User: The target is the UPF0102 protein DEU29_10843 from Idiomarinaceae, or possibly one domain of it: MSKKAKGNRGEERAAAFLVENGLRIAARNFRIDGGEIDIVATSPAMFIFVEVKFRSEGSYIDALERISPAQTARIRFTAQHYLLQHGLNQHQLRLRFDVITITGPNADLYWLKDAF

The starting binder is a nanobody: EVQLVESGGGLVQPGGSLRLSCAASGYTFSLDVMGWYRQAPGKGREFVAAINIEGFTAYADSVKGRFTISRDNSKNTVYLQMNSLRAEDTAVYYCAALRSGSTVSFYWGQGTQVTVSS

Predicted structure:
Amino acid sequence: MSKKAKGNRGEERAAAFLVENGLRIAARNFRIDGGEIDIVATSPAMFIFVEVKFRSEGSYIDALERISPAQTARIRFTAQHYLLQHGLNQHQLRLRFDVITITGPNADLYWLKDAF
Amino acid sequence: EVQLVESGGGLVQPGGSLRLSCAASGYTFSLDVMGWYRQAPGKGREFVAAINIEGFTAYADSVKGRFTISRDNSKNTVYLQMNSLRAEDTAVYYCAALRSGSTVSFYWGQGTQVTVSS
Repeated sequence: MSKKAKGNRGEERAAAFLVENGLRIAARNFRIDGGEIDIVATSPAMFIFVEVKFRSEGSYIDALERISPAQTARIRFTAQHYLLQHGLNQHQLRLRFDVITITGPNADLYWLKDAF
Repeated sequence: EVQLVESGGGLVQPGGSLRLSCAASGYTFSLDVMGWYRQAPGKGREFVAAINIEGFTAYADSVKGRFTISRDNSKNTVYLQMNSLRAEDTAVYYCAALRSGSTVSFYWGQGTQVTVSS
């Protein structure tokens, strides 16, 4: 299975998992010049920006350690752009940055809320 | 309360230029993202350009290479230099701003008309 196919399957599993946990998927692979967000999920009055990391080997801890300060800064910039572009808020709106890791041959899923 | 006040709109010929300004006033603090949207008659509001407090920019494909966004953080002011204007750029241009913290606050201006016509 190619890296692209593994990535797509991982994001599909992450998106399905988020829906099973009561979230709606507002966007996938949202891109601007300067950054990308894998999944944008919503619940009432909250936007959740999700980075999906997967590894064929290692633990979820190893996958989390691969997130750099530069990557989180770009994700935050992209999230700010998404929020401004969609002009959605007339009331209180909260944002959160989550990481979903998918690791090992069984694609074990771990959801770290408020990761950064 | 933060208020956004746009200026610089007007009537211009195709190929011409305009510079829009948007100043934030009121009980202000740093605005994380400032930007511009536009709305043509009968259409939805569309994104034009945005700039964050660190100077990173984003543009709609339709304006890349023709429009330049910049900001003066000391004045909480954002500018949009619009060059090589086309009839399709005719719209009301709205300043927008976002402040993030534990909650996110959005601010919108009243809009300034840009008309590109011969």

Where do they meet?

Expert: Mainly along a helical stretch of the target. Nanobody Val33 in CDR1 rests against its Gln80 and Leu84, while Asn52 and Phe56 in CDR2 cover its Phe77. In CDR3, Leu98 and Phe106 gather around target Leu84, and Val104 forms a backbone hydrogen bond with target Leu93. From the framework, Tyr37 hydrogen-bonds to the target backbone, Phe47 meets target His81, and Lys64 makes a salt bridge with target Asp33.

Numbering is sequential along each chain, not by an antibody scheme. All structures, and all gains or losses in binding, are computed rather than measured. Each mutant is a change to the nanobody, made from and compared with the best design so far, the template.

User: What happens with Leu98Trp and Val104Ile?

Expert: This mutant is expected to be a weaker binder. In the template, Leu98 touches target Leu84, and Val104 lies against target Leu95. Both replacements are larger and may crowd the site, but the mutant has no reliable modelled position, so neither can be singled out.

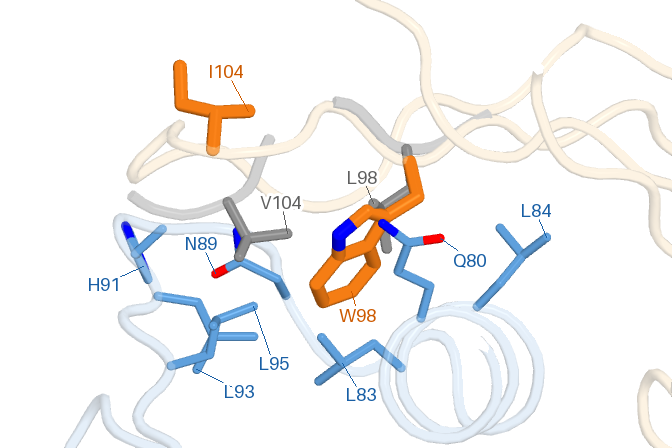
Leu98Trp and Val104Ile overlaid on the template's pose, with old side chains gray, new ones orange, and target residues including Leu84, Leu93 and Leu95 blue. Here and below, any dashes link polar atoms that lie close in one sampled model; some don't hold up in repeat predictions, and the text doesn't count them.

User: And Asn52Ile with Ala96Val?

Expert: Predicted affinity decreases. Asn52 sits against target Phe77, and Ala96 only grazes target Leu84. Extra hydrophobic surface might seem suited to those partners, but branched side chains may fit poorly. The new contacts are too uncertain to describe.

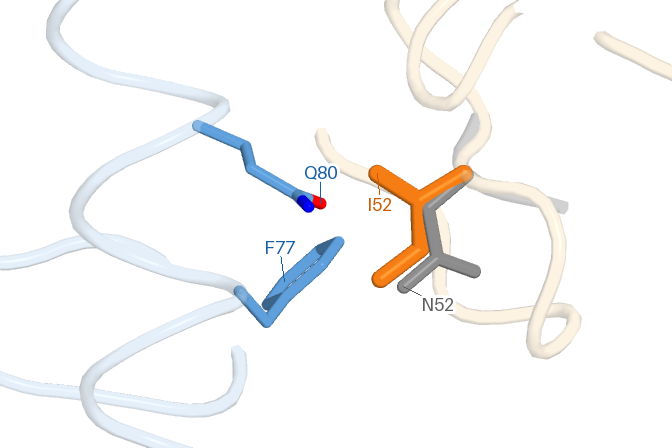
Asn52Ile overlaid on the template's pose, near target Phe77 and Gln80.

User: What about Asn52Trp alone?

Expert: It is predicted to weaken binding. Tryptophan could in principle stack with target Phe77, yet no convincing complex emerges. The space that holds asparagine is perhaps too small for it.

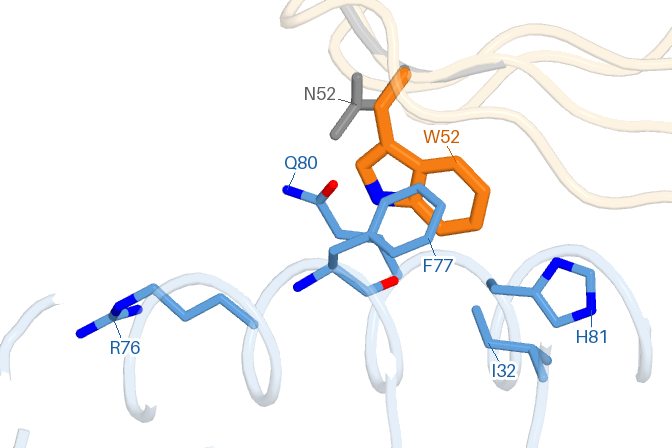
Asn52Trp overlaid on the template's pose, near target Arg76, Phe77 and Gln80.

User: How do Val33Leu and Asn52Glu fare together?

Expert: Predicted affinity is about unchanged, so the template stays. Leu33 keeps valine's contacts with target Gln80 and Leu84 and adds Phe77 and His81, while Glu52 still meets Phe77. Nanobody Ser100 and Thr103 gain hydrogen bonds to target Gln80 and Gln92, respectively. These extra contacts bring no clear benefit.

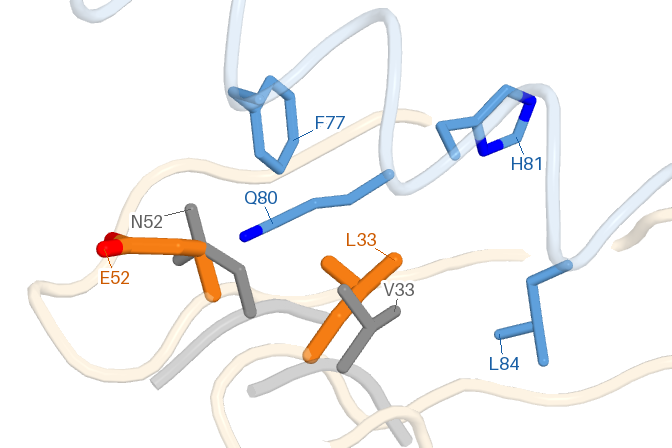
Val33Leu and Asn52Glu beside target Phe77, Gln80, His81 and Leu84.

User: What does Val33Glu with Ser100Asp do?

Expert: The mutant scores below the template and cannot be placed with confidence. Val33 lies against target Gln80 and Leu84, and Ser100 brushes Gln80. Burying negative charge near a leucine, with no obvious positive partner, is plausibly costly.

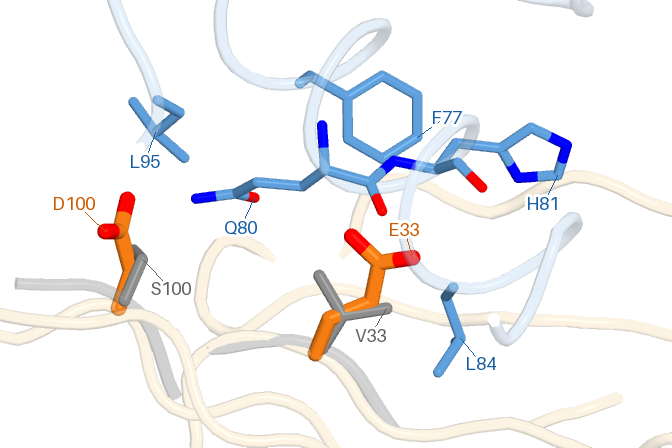
Val33Glu and Ser100Asp overlaid on the template's pose, near target Gln80 and Leu84.

User: And Asn52Lys?

Expert: It is predicted to bind more weakly. Asparagine's contact with target Phe77 gives way to an uncertain arrangement. Since glutamate is tolerated here alongside Leu33, the trouble may be lysine's extra length or its positive charge.

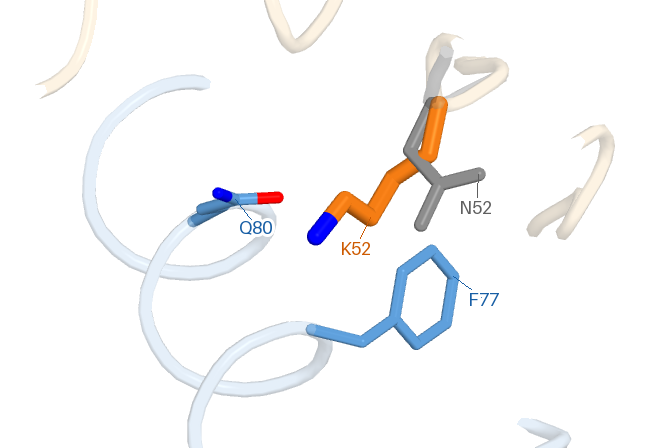
Asn52Lys overlaid on the template's pose, near target Phe77 and Gln80.

User: What comes of Ala50Lys and Phe106Leu?

Expert: Predicted affinity decreases, and no dependable binding mode appears. Ala50 lightly touches target His81, while Phe106 nestles among target Leu83, Leu84 and Leu93. Lysine may not fit in alanine's place, or leucine may cover that hydrophobic patch less well.

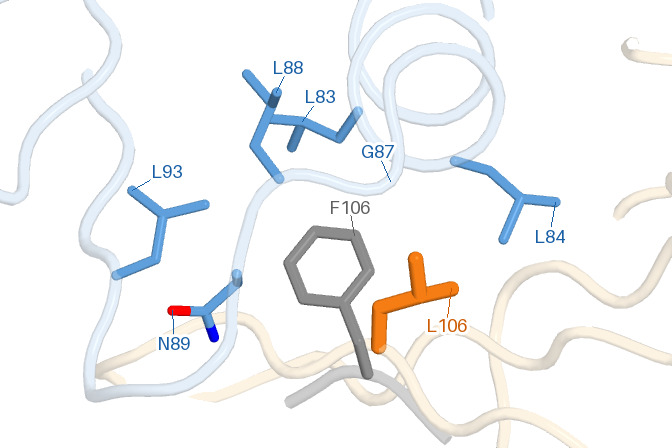
Phe106Leu overlaid on the template's pose, near target Leu83, Leu84 and Leu93.

User: How about Thr57Tyr with Ala97Arg?

Expert: The mutant scores level with the template and is not kept. Like threonine, Tyr57 only skims target Asp33 and Phe77, now also Gly34. Arg97 loses alanine's faint contact with target Leu84. Elsewhere, nanobody Phe56 gains target Arg74 and Phe106 loses target Leu93. Both substituted positions seem peripheral.

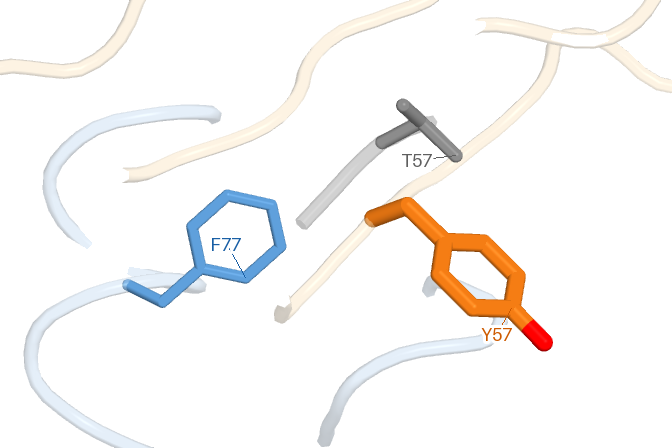
Thr57Tyr beside target Phe77.

User: And Phe106Met by itself?

Expert: It is predicted to preserve binding, and the template stands. Methionine keeps the contacts with target Leu83, Leu84 and Leu93 and adds Gly87. This patch apparently accepts a flexible hydrophobic chain as readily as a ring.

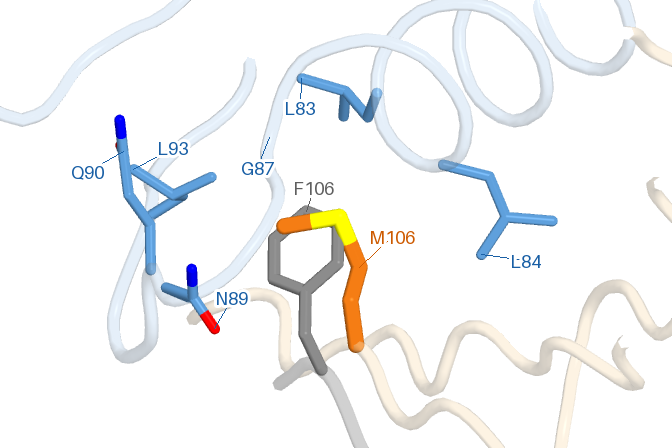
Phe106Met among target Leu83, Leu84, Gly87 and Leu93.

User: What is the effect of Ser100Lys and Val104Arg?

Expert: The pair is predicted to weaken binding. Ser100 is marginal to the interface, whereas Val104 pairs its backbone with target Leu93 and touches Leu95. A long, charged arginine may suit those leucines poorly, though the complex is too uncertain to separate the two substitutions.

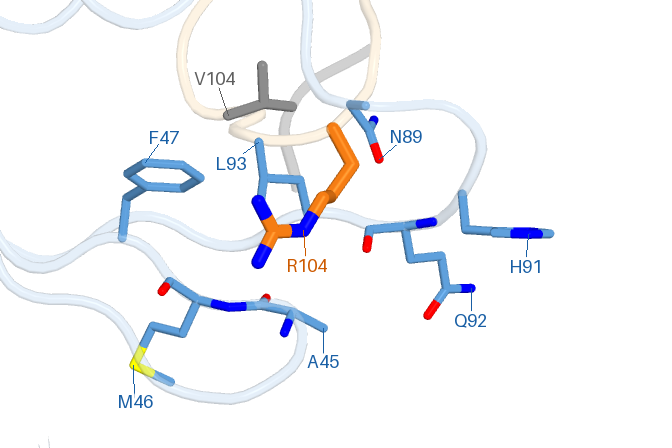
Val104Arg overlaid on the template's pose, near target His91, Gln92 and Leu93.

User: What about Phe56Ser with Ala97Phe?

Expert: This mutant is expected to be a weaker binder, with no trustworthy placement. Serine removes the hydrophobic cover that Phe56 gives target Phe77, a plausible cause. Position 97, which just brushes target Leu84, tolerates arginine in another mutant, but phenylalanine there could still contribute.

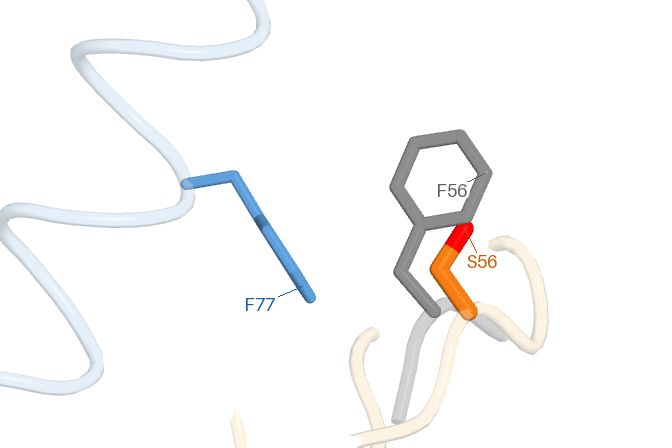
Phe56Ser beside target Phe77.

User: And Val33Tyr with Ser102Thr?

Expert: Predicted affinity increases greatly, and this mutant becomes the template. Where valine meets target Gln80 and Leu84, tyrosine also covers Phe77 and His81 and hydrogen-bonds to His81. Thr102 remains marginal, near target Leu93 and Arg94. Nanobody Phe56 gains target Arg74, while Phe106 loses Leu93. Tyrosine is the likelier cause, though this pair alone cannot establish that. Leu33 reaches the same residues without a gain, so the ring and hydroxyl may matter.

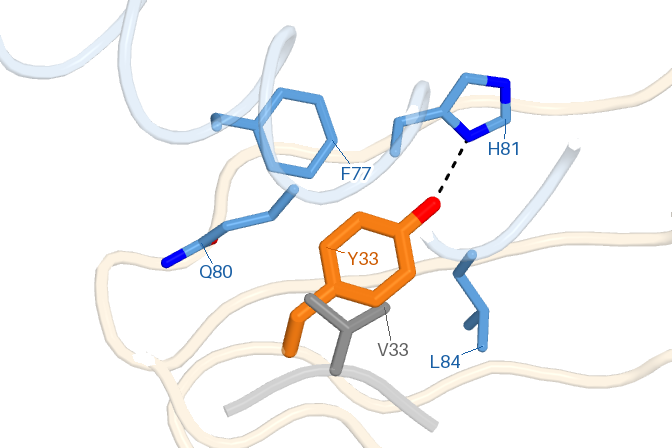
Val33Tyr against target Phe77, Gln80, His81 and Leu84.

User: On that template, what do Thr57Tyr and Tyr59Lys do?

Expert: Predicted affinity holds roughly steady, and neither is carried forward. Position 57 still only grazes target Asp33 and Phe77. Lys59 might have paired with that aspartate, but it makes no lasting contact and loses even tyrosine's light touch.

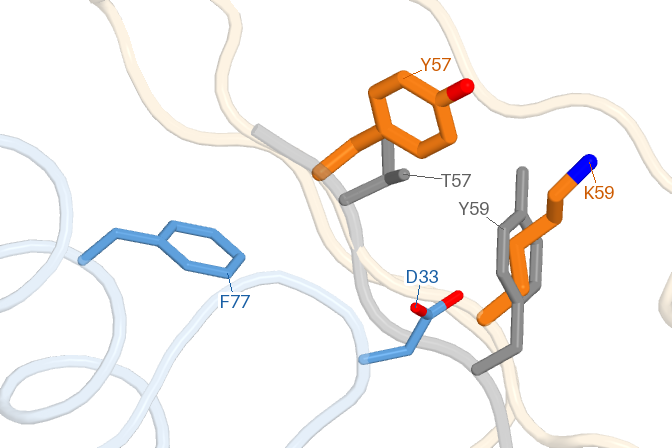
Thr57Tyr and Tyr59Lys near target Asp33 and Phe77.

User: What does Tyr33Ala do?

Expert: It scores below the template. Alanine retains target Gln80 but loses Phe77, His81 and Leu84, along with the hydrogen bond. Nanobody Asn52 gains a hydrogen bond to Gln80 and Phe106 shifts its contacts, apparently without making up for the missing ring.

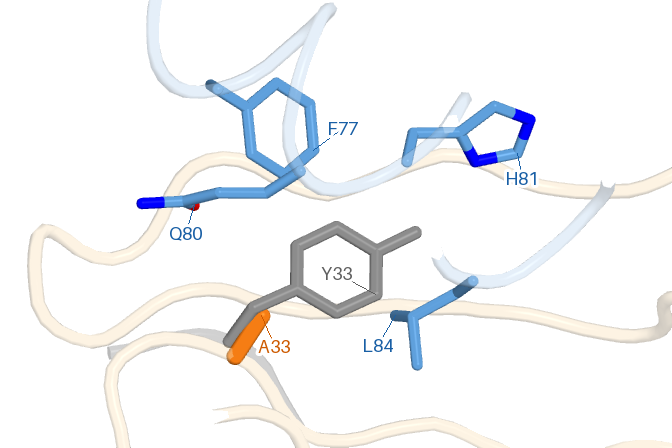
Tyr33Ala facing target Phe77, Gln80, His81 and Leu84.

User: And Phe56Ile?

Expert: The mutant is predicted to bind more tightly and is the new template. Isoleucine touches the same target residues as phenylalanine: Ala73, Arg74 and Phe77. Elsewhere, nanobody Tyr59 gains a backbone hydrogen bond with target Asp33, and Val104 reaches target Leu83. A more compact hydrophobic side chain may let the surfaces settle closer.

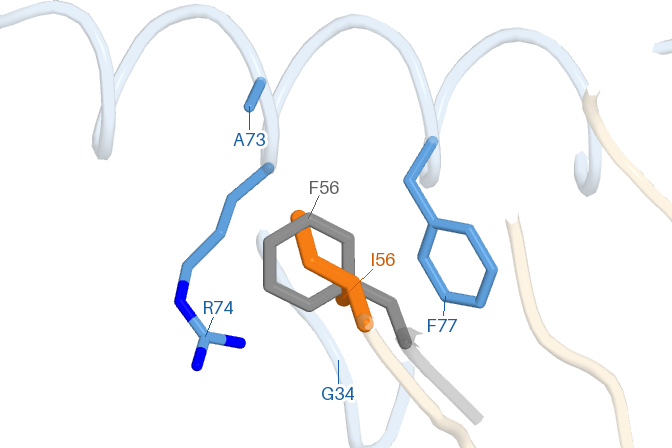
Phe56Ile beside target Gly34, Ala73, Arg74 and Phe77.

User: What if Tyr33Val restores the original residue?

Expert: That mutant is expected to be a much weaker binder. Valine touches target Phe77 and Gln80 but loses Leu84 and His81, hydrogen bond included. Nanobody Leu98 picks up Leu84, but hydrogen bonds from Asp32 to target Gln80 and from Tyr59 to target Asp33 disappear. Because Thr102 is still present, this isolates the value of Tyr33.

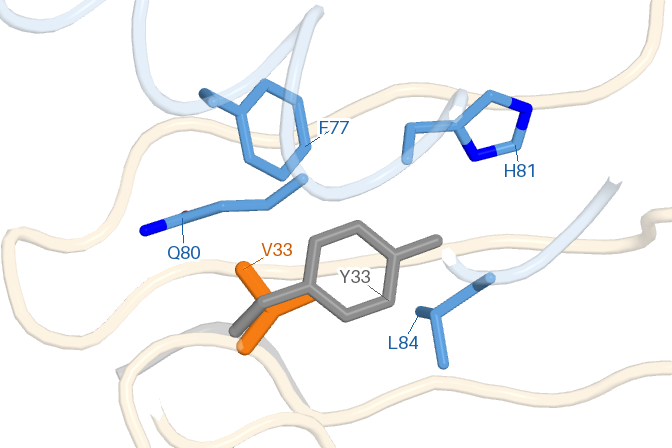
Tyr33Val facing target Phe77, Gln80, His81 and Leu84.

User: How does Asn52Tyr fare?

Expert: Predicted affinity decreases sharply. Asparagine lies against target Phe77, whereas the tyrosine mutant finds no credible pose. As with tryptophan, a large ring probably lacks room here.

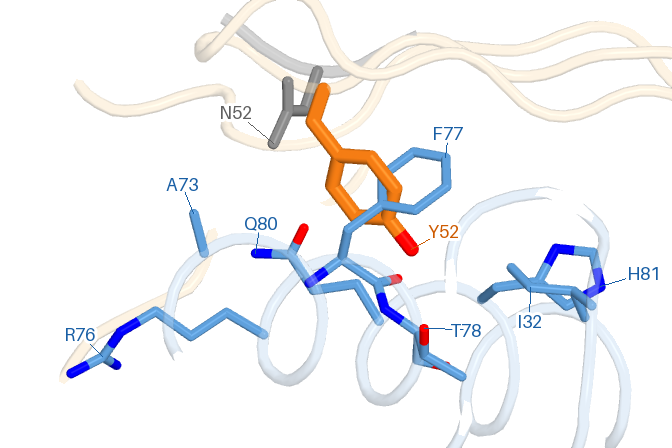
Asn52Tyr overlaid on the template's pose, near target Arg76, Phe77 and Gln80.

User: And Tyr33Ala, now with Ile56 present?

Expert: It scores far below the template. Tyrosine's broad contact shrinks to a faint touch on target Gln80 and Leu84, and the hydrogen bond to His81 goes. Nanobody Asp32 and Tyr59 again lose their hydrogen bonds, suggesting that the ring also steadies neighboring contacts.

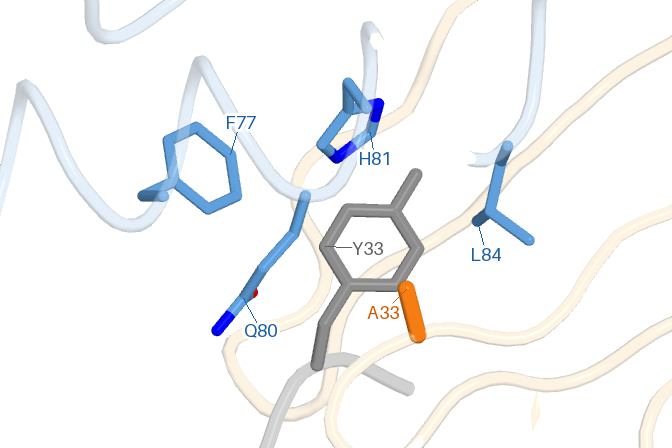
Tyr33Ala in the Ile56 template, facing target Phe77, Gln80, His81 and Leu84.

User: What about Leu31Pro with Ala58Gly?

Expert: The pair is predicted to strengthen binding, and both are kept. Position 31 has no persistent target contact either way, and Gly58 touches target Phe77 less than alanine does. However, nanobody Glu54 gains contact with target Ala73 and a salt bridge with Arg76. Asn52 now hydrogen-bonds to target Gln80, while Asp32 and Ser100 stop doing so, and Val104 leaves target Leu83. Rigid proline and flexible glycine may reshape the loops, but neither can be credited alone.

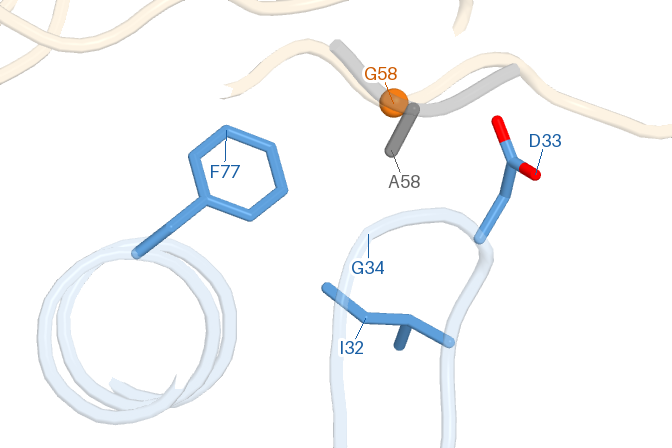
Ala58Gly near target Ile32, Asp33, Gly34 and Phe77.

User: Which design is best overall?

Expert: The one carrying Leu31Pro, Val33Tyr, Phe56Ile, Ala58Gly and Ser102Thr. It is expected to be a far stronger binder than the start, and its interface is modelled with confidence.

Its sequence is: EVQLVESGGGLVQPGGSLRLSCAASGYTFSPDYMGWYRQAPGKGREFVAAINIEGITGYADSVKGRFTISRDNSKNTVYLQMNSLRAEDTAVYYCAALRSGTTVSFYWGQGTQVTVSS

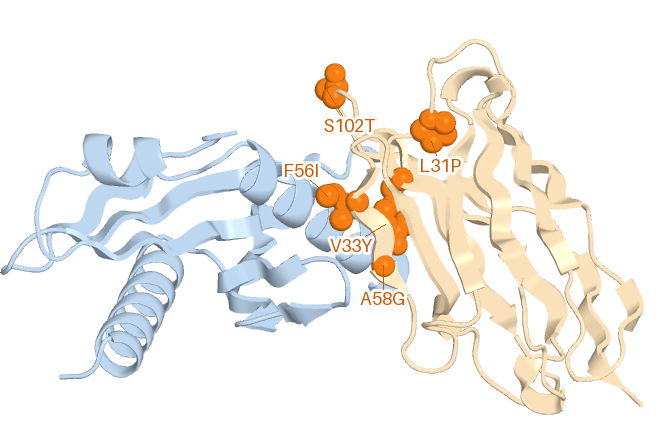
The final complex, with the target pale blue, the nanobody pale orange, and side chains that differ from the start as orange spheres.

User: What does this target want from a binder?

Expert: The predictions favor close coverage of the helical face bearing its Phe77, Gln80, His81 and Leu84. The clearest preference is tyrosine at nanobody position 33, spanning that face and hydrogen-bonding to His81. At 56, they favor isoleucine over phenylalanine against target Ala73, Arg74 and Phe77. At 52, compact, polar asparagine suits the space by Phe77 and Gln80, with glutamate tolerated in one pairing.

In CDR3, they favor keeping hydrophobic Leu98, Val104 and Phe106 against the target's Leu83, Leu84, Leu93 and Leu95, with methionine acceptable at 106. At the edge, the best model has salt bridges from nanobody Glu54 to target Arg76 and from Lys64 to target Asp33. Nanobody Pro31 and Gly58 are favored as a pair.

The predictions argue against alanine or valine at 33, and against large rings or lysine at 52. More tentatively, since the evidence comes from paired substitutions, they disfavor serine at 56, charge at 33, 50, 100 or 104, and extra bulk at 98 or 104.